# Antibody mutants against tetratricopeptide repeat protein 9B

Target, tetratricopeptide repeat protein 9B: PESREIQKAVEFKAEGNRCYKEKKFREAIGKYHRALLQLKGVQGRAGAGSPEQSPPGPGRRPLSEEQLRLVESTEVECYDSL

Starting heavy (HC) and light (LC) variable domains, each numbered sequentially: VH: QVQLQESGPGLVKPSETLSLTCTVSGFSIDLALWHWVRQAPGKGLEWLGVIAAGEPARYNTPFTSRLTISVDTSKNQFSLKLSSVTAADTAVYYCARLPTKDGAHWGQGTLVTVSS VL: EIVLTQSPDFQSVTPKEKVTITCRASQSVSILLHWYQQKPDQSPKLLIKHASTLESGIPSRFSGSGSGTDFTLTINSLEAEDAATYYCQQFRLFLGTFGQGTKLEIK

Here is the predicted structure of the unmutated complex.
């Protein structure tokens, strides 16, 4: 579930970049905004970088180191474009 | 070059609605995230909220019931309305574009005083 | 809500000294932490973005470091014009906050 949202964020960012290269700037901004919304869902639930906000429940897991790096790079790139 | 300018009444009565507009020139309002920030006299900066054209605004938690931010793309403007104001809402209000690869841009700020 | 707590609130310093200001976040903000300088009656001015990236036009005596919850702004060899109030700021998950500010004065 978390990796699906991260994957969608990366996909929206890539779509934004394509729109940007095509000078479709309003569409690019919309795609970057969608990417950030996907990350908000992941980071809010997982408390990215916050190891214990509450006791772990069934189906909730901390993000892997690779997932955290991907979330960070995607988020930074989106803000840099907005 | 991008410029942001706040405008609106400098005096608002308690319990009424504070209303401000930020006019963006040299840049399309459709292409960025736009923020409101305020600073009470002698105090620190307080983030109020953010909006992108065509998207719902997001607000700082204490303001979710009183604050509305909106965009008027035809005028290249975004606006703030803060209802039910008290003396605690007296502040310099800034509109801003917070950091991107193009840096950050701030309006000059406008003082709004809440007084009988 | 992510609370940013700066330290110290106030510091009186001698020119040419090194100054360190810290910002602690109540939760991780990754590297999404920015530093501003504000002089009286002026709008804030961006110094450092994304924890450590120096903004164009800012003197190299300013530097930033940190990630996660602990961040530092460093001014190497303080100049008189650096007297100001400094703020850290984050905007993660569409919710922004500022630290309470650190005022620097020259002895």
């Amino acid at each position: 579930p978390e990796s699906r949202e991260i994957q969608k964020a990366v996909e929206f960012k890539a779509e934004g970049n394509r729109c940007y290269k095509e000078k479709k700037f309003r569409e690019a901004i919309g795609k970057y905004h969608r990417a950030l919304l996907q990350l908000k869902g992941v980071q809010g639930r997982a408390g990215a970088g916050s190891p214990e906000q509450s006791p772990p429940g069934p189906g909730r897991r901390p993000l892997s180191e690779e997932q955290l790096r991907l979330v960070e790079s995607t988020e930074v790139e989106c803000y840099d474009s907005l | 070059q991008v410029q942001l300018q706040e405008s609106g009444p400098g005096l608002v009565k308690p319990s009424e609605t504070l209303s401000l507009t930020c006019t963006v020139s040299g840049f399309s309002i459709d292409l960025a995230l736009w923020h409101w920030v305020r600073q009470a006299p002698g105090k620190g900066l307080e983030w109020l909220g953010v909006i992108a054209a065509g998207e719902p605004a997001r607000y700082n938690t204490p303001f979710t019931s009183r604050l509305t931010i909106s965009v008027d793309t035809s005028k290249n403007q975004f606006s703030l309305k803060l209802s039910s104001v008290t003396a605690a809402d007296t502040a310099v209000y800034y509109c801003a574009r917070l950091p991107t690869k193009d840096g950050a841009h701030w309006g000059q700020g406008t003082l709004v005083t809440v007084s009988s | 809500e992510i609370v940013l707590t700066q330290s110290p609130d106030f510091q009186s310093v001698t020119p040419k000294e090194k100054v360190t200001i810290t910002c602690r976040a109540s939760q991780s903000v990754s590297i999404l932490l920015h530093w501003y300088q504000q002089k009286p009656d002026q709008s804030p001015k961006l110094l450092i973005k994304h924890a450590s990236t120096l903004e164009s036009g800012i003197p190299s005596r300013f530097s930033g470091s940190g990630s996660g919850t602990d961040f530092t702004l460093t001014i190497n060899s303080l100049e008189a014009e650096d007297a100001a109030t400094y703020y850290c700021q984050q905007f993660r998950l569409f919710l922004g906050t500022f630290g309470q500010g650190t005022k620097l004065e020259i002895k």

All structures and effects on binding are a prediction model's estimates, not measurements.

## HC Arg58Glu and Lys101Tyr

In CDR-H2, Arg58 sat near the like-charged target Lys40, while Lys101 in CDR-H3 packed against target Asp80. Predicted affinity hardly changed, and the starting design stayed. Glu58 formed a salt bridge with Lys40, but Tyr101 only grazed Asp80, which also lost other contacts. The effects may have cancelled.

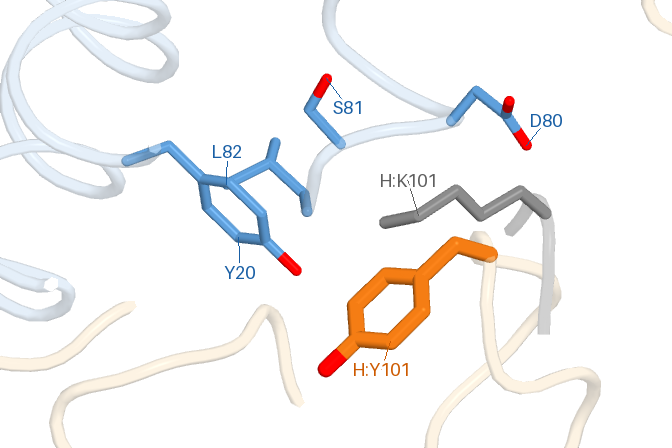
HC Lys101Tyr (old side chain gray, new orange) near target Tyr20 and Asp80 (blue). Dashes in these pictures mark polar contacts in a single prediction; the text counts only contacts that most of the models share.

## HC Leu33His and Lys101Arg

Leu33 in CDR-H1 lay against target Tyr79 and Leu82, and Lys101 against target Asp80. The predicted gain was large, and both mutations were kept. HC His33 hydrogen-bonded to target His33 and the Leu82 backbone, while Arg101 held Asp80 and reached target Ser81. Either set of added hydrogen bonds could have helped.

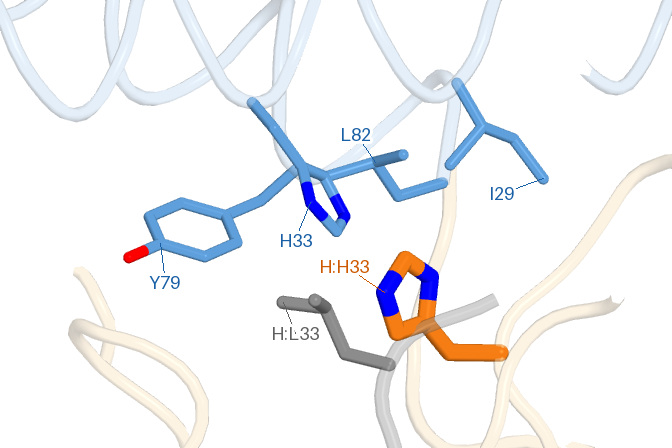
HC Leu33His among target Ile29, His33, Tyr79 and Leu82.

## HC Gly54Ile and Arg101Tyr

Gly54 in CDR-H2 brushed target Arg26, and Arg101 bonded to target Asp80 and Ser81. This mutant was a poorer predicted binder than the best design so far. Ile54 packed against Arg26, but Tyr101 lacked the Ser81 bond and HC Ala52 left target Ile29, losses that perhaps outweighed the new packing.

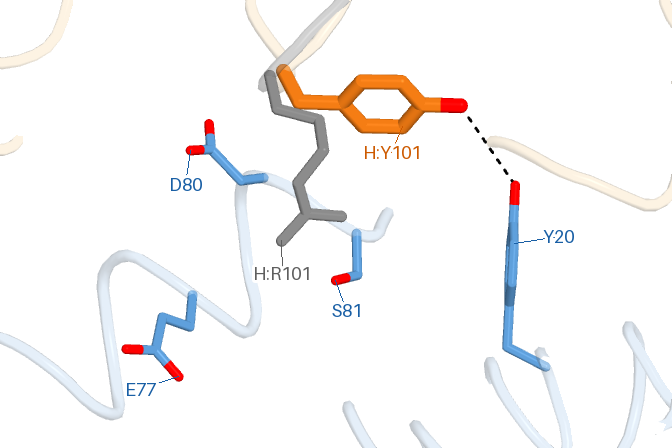
HC Arg101Tyr beside target Asp80 and Ser81.

## LC Leu93Asp

Leu93 in CDR-L3 rested on target Lys40, its backbone bonded to target Tyr79. Predicted affinity was higher with aspartate, which was carried forward. It kept both contacts and added a salt bridge to target Arg45, which in this setting may have outweighed repulsion from target Glu75.

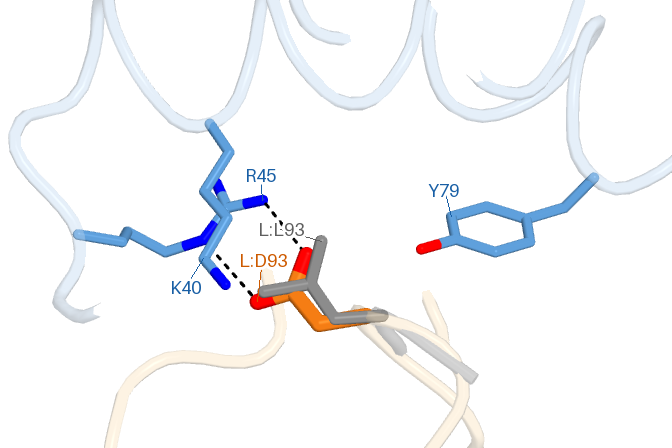
LC Leu93Asp with target Lys40, Arg45 and Tyr79.

## HC Leu31Val and LC Ser30Ile

Leu31 in CDR-H1 touched target Tyr20 and Phe25, while Ser30 in CDR-L1 skimmed target Glu72 and Glu75. Predicted affinity held level, and neither mutation was kept. Ile30 packed against both glutamates and target Val76, but Val31 lost Tyr20, possibly an even trade.

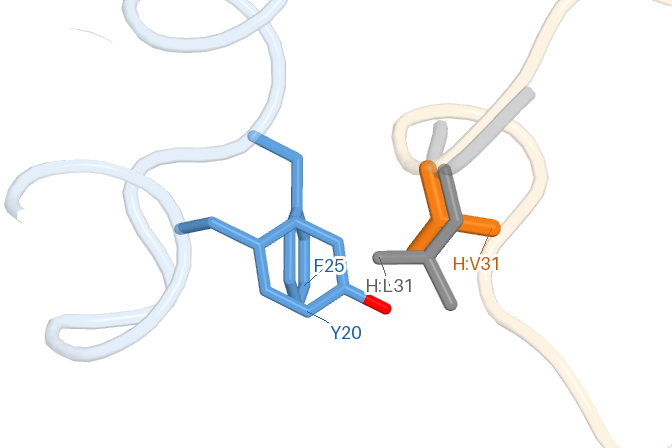
HC Leu31Val beside target Tyr20 and Phe25.

## HC Asp30Glu and LC Ile31Phe

Asp30 in CDR-H1 formed a salt bridge with target Arg26, and Ile31 in CDR-L1 contacted target Glu72 and Val76. The pair brought a predicted loss. Glu30 kept the bridge, but HC Ala53 and Thr73 lost Arg26, and Phe31 lost Val76. Either larger side chain may have disturbed the fit.

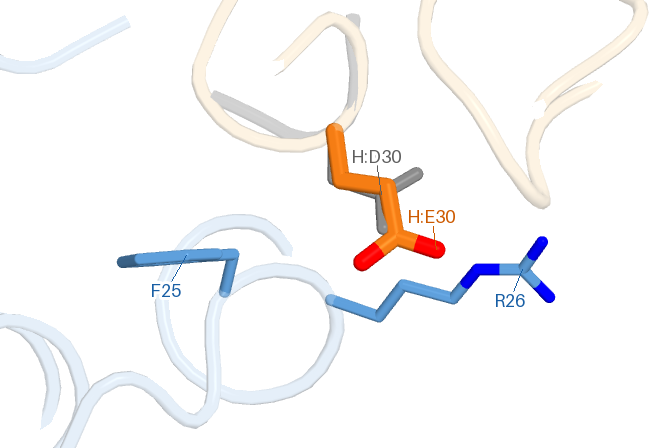
HC Asp30Glu with target Phe25 and Arg26.

## HC Leu31Ala and His33Glu

In CDR-H1, Leu31 lay on target Tyr20 and Phe25, while HC His33 engaged target His33 and Leu82. The mutant was a better predicted binder and became the best design so far. Ala31 still touched both rings and added a backbone hydrogen bond to Tyr20, while Glu33 retained bonds to both its partners. Alanine may have let the backbone approach more closely, though neither mutation was tested alone.

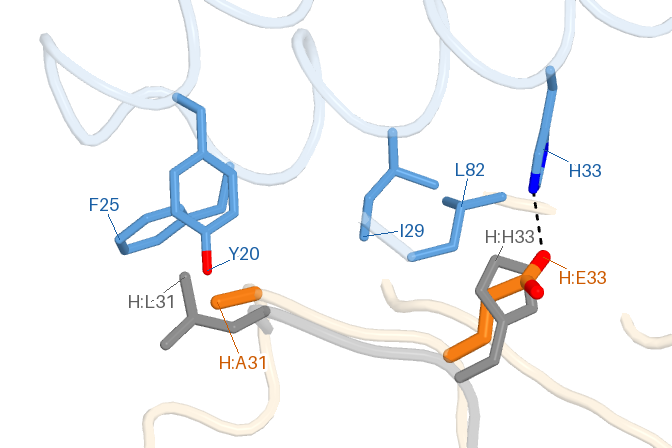
HC Leu31Ala and His33Glu with target Tyr20, Phe25, His33 and Leu82.

## HC Asp30Gly and LC Ser28Arg

Asp30 packed against target Phe25 and paired with Arg26, whereas Ser28 in CDR-L1 had no lasting contact. Predicted affinity was lower. Gly30 gave up the packing and salt bridge, the likely cost, and Arg28 scarcely reached target Gln43.

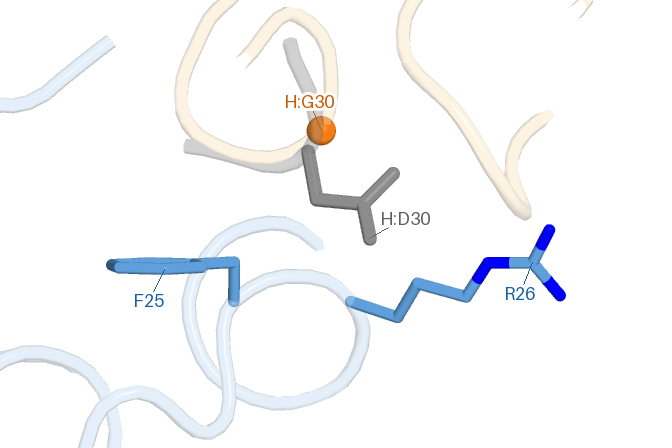
HC Asp30Gly near target Phe25 and Arg26.

## HC Arg97Thr

Arg97 in CDR-H3 made only glancing contact with target Ser81 and Leu82. Replacing it caused a large predicted loss. Thr97 had no stable target contact, and hydrogen bonds from HC Arg101, LC His50 and LC Phe91 to target Asp80 or Tyr79 disappeared. The arginine probably helped organize the surrounding loops.

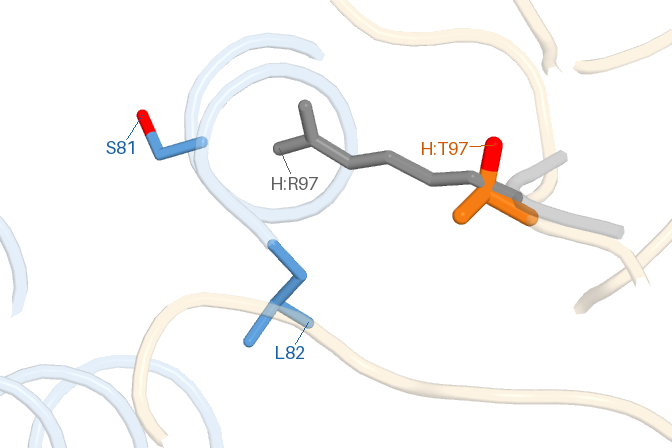
HC Arg97Thr near target Ser81 and Leu82.

## HC Ala32Tyr

Ala32 in CDR-H1 lightly touched target Ile29 and Leu82. With tyrosine, predicted affinity was far lower. Tyr32 bonded to target Tyr20 and leaned on Leu82, but HC Ala31, Thr100 and Arg101 all lost contacts, suggesting that the ring crowded its neighbors.

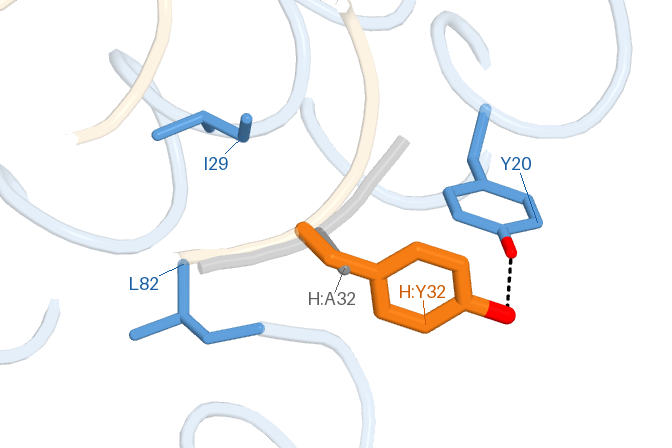
HC Ala32Tyr among target Tyr20, Ile29 and Leu82.

## HC Ala32Ile and Arg97Tyr

Both original residues just reached target Leu82. This was a much poorer predicted binder. The antibody shifted on the target, and neither new residue held a contact, consistent with a need for a small residue at 32 and arginine at 97.

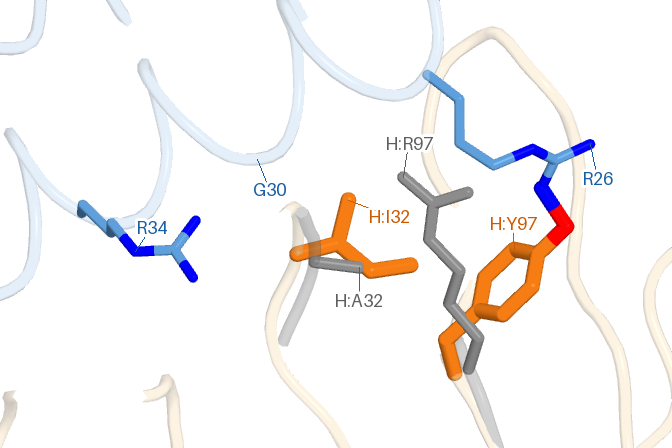
HC Ala32Ile and Arg97Tyr with target Arg26, Gly30 and Arg34, the old binder overlaid on the new pose.

## HC Asp30Phe and Ala32Phe

Asp30 paired with target Arg26, and Ala32 bordered target Ile29 and Leu82. A large predicted loss followed. Phe30 met target Phe25 and Phe32 met Leu82, but the salt bridge and several other contacts vanished. Lost charge and added bulk may both have contributed.

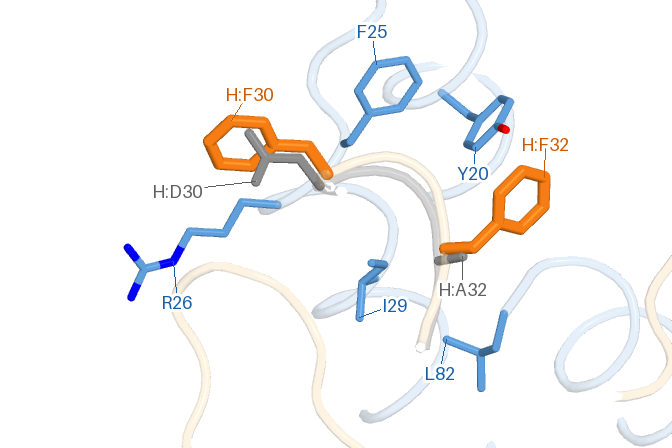
HC Asp30Phe and Ala32Phe with target Phe25, Arg26 and Leu82.

## HC Thr100Asn and LC Arg92Ser

Thr100 in CDR-H3 touched target Asp80, while Arg92 in CDR-L3 bonded to target Gln43 and Glu75. Predicted affinity was similar, and neither mutation was retained. Asn100 still touched Asp80, and Ser92 lost both bonds. Relief of repulsion from target Arg45, or new hydrogen bonds elsewhere, may have compensated.

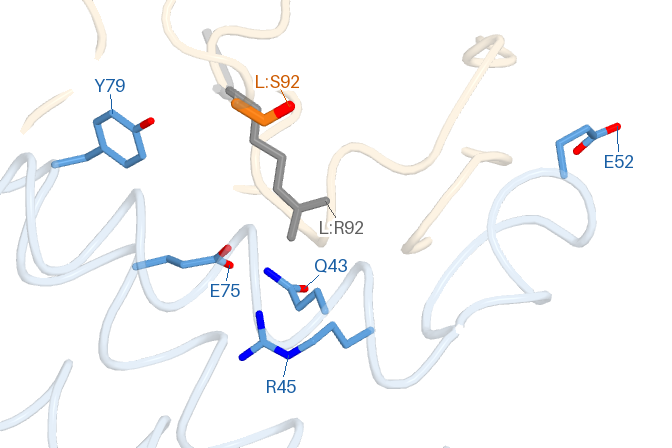
LC Arg92Ser with target Gln43, Arg45 and Glu75.

## HC Arg101Asn and LC His50Leu

Arg101 and the CDR-L2 residue His50 both hydrogen-bonded to target Asp80. Predicted affinity was far lower for this mutant. It could not be placed reliably on the target, so its contacts were unknown, though changing two partners of Asp80 at once was a plausible cause.

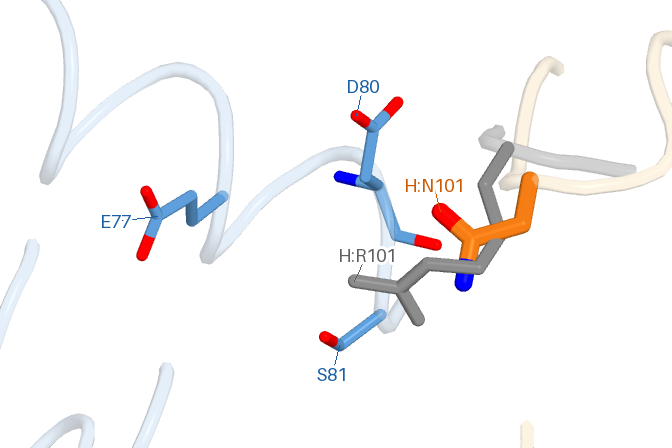
HC Arg101Asn overlaid on the earlier pose, near target Glu77, Asp80 and Ser81.

## LC Phe91Tyr and Asp93Trp

In CDR-L3, Phe91 lay against target Tyr79 and Asp93 paired with target Arg45. There was no clear predicted gain or loss, so the best design so far stood. Tyr91 kept the packing, and Trp93 spread across target Leu36, Leu39, Lys40 and Gln43, perhaps making up for the missing salt bridge.

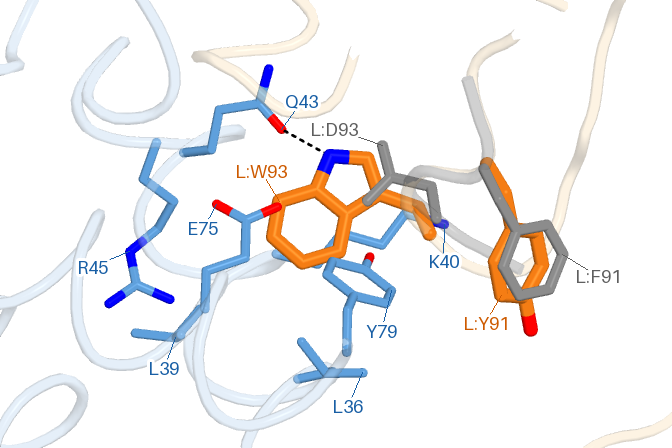
LC Phe91Tyr and Asp93Trp with target Leu36, Lys40, Arg45 and Tyr79.

## LC Leu95Ile

Leu95 in CDR-L3 had no persistent target contact. The mutant was a comparable predicted binder and was not kept. Ile95 also stayed clear of the target, presumably why this conservative swap mattered little.

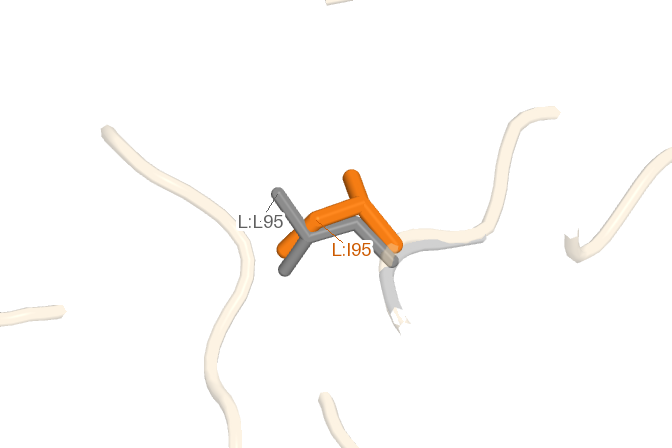
LC Leu95Ile, with no target residue close enough to draw.

## HC Thr100Lys and LC Phe91Ile

Thr100 contacted target Asp80, and Phe91 target Tyr79. Together the mutations gave a predicted loss. Ile91 kept Tyr79, and Lys100 bonded to the target backbone at Asp80 and Ser81, but HC Arg101 lost backbone bonds to Asp80. The lysine may have displaced a more useful interaction.

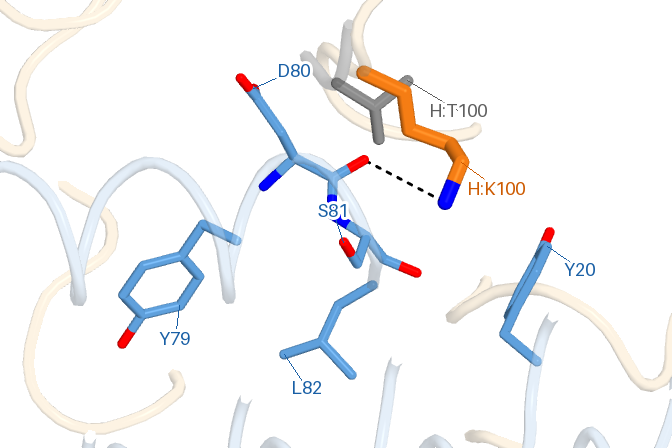
HC Thr100Lys beside target Asp80, Ser81 and Leu82.

## LC Asp93Leu

This reversion removed the aspartate paired with target Arg45. Predicted affinity was essentially unchanged, and Asp93 stayed. Leu93 packed against target Leu36, Leu37 and Lys40, so hydrophobic contact apparently could replace the salt bridge here. Aspartate's earlier advantage may have depended on the surrounding design.

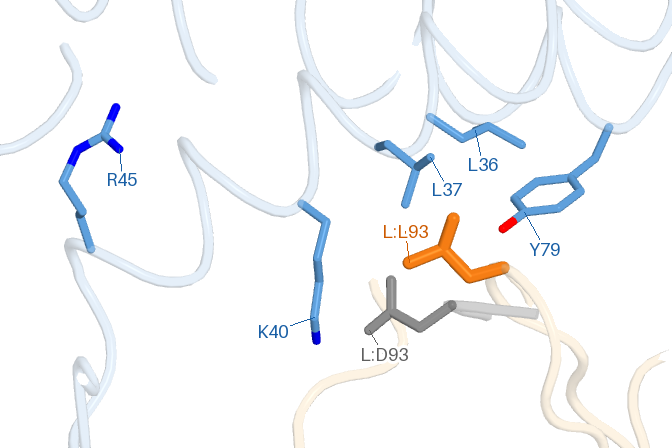
LC Asp93Leu with target Leu36, Leu37, Lys40 and Arg45.

## The final design and what the predictions favor

The best design overall carried HC Leu31Ala, Leu33Glu and Lys101Arg with LC Leu93Asp, and was a far better predicted binder than the start.

Final sequence: VH: QVQLQESGPGLVKPSETLSLTCTVSGFSIDAAEWHWVRQAPGKGLEWLGVIAAGEPARYNTPFTSRLTISVDTSKNQFSLKLSSVTAADTAVYYCARLPTRDGAHWGQGTLVTVSS VL: EIVLTQSPDFQSVTPKEKVTITCRASQSVSILLHWYQQKPDQSPKLLIKHASTLESGIPSRFSGSGSGTDFTLTINSLEAEDAATYYCQQFRDFLGTFGQGTKLEIK

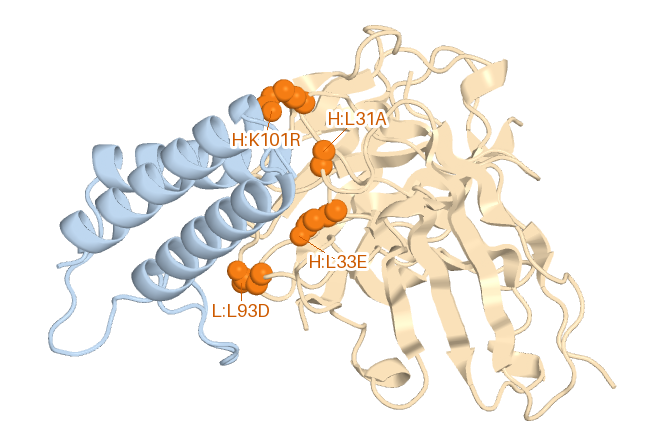
The final complex, with the target pale blue, the binder pale orange and side chains that differ from the start as orange spheres.

The predictions favor a hydrogen-bond network around target Tyr79 to Leu82, supplied by HC Arg101, a polar HC residue 33 and LC His50, with HC Arg97 apparently in support. They also favor HC Asp30 opposite target Arg26, and alanines at HC 31 and 32. Hydrophobic LC Ile31, Leu32 and Phe91 cover the target helix bearing Val76 and Tyr79, while LC Phe94 covers target Leu36 and Leu37. LC 93 accepts either an acidic or a hydrophobic side chain.

The predictions argue against bulk at HC 32, replacing HC Arg97 or Asp30, and adding contacts at the expense of the bonds to target Asp80.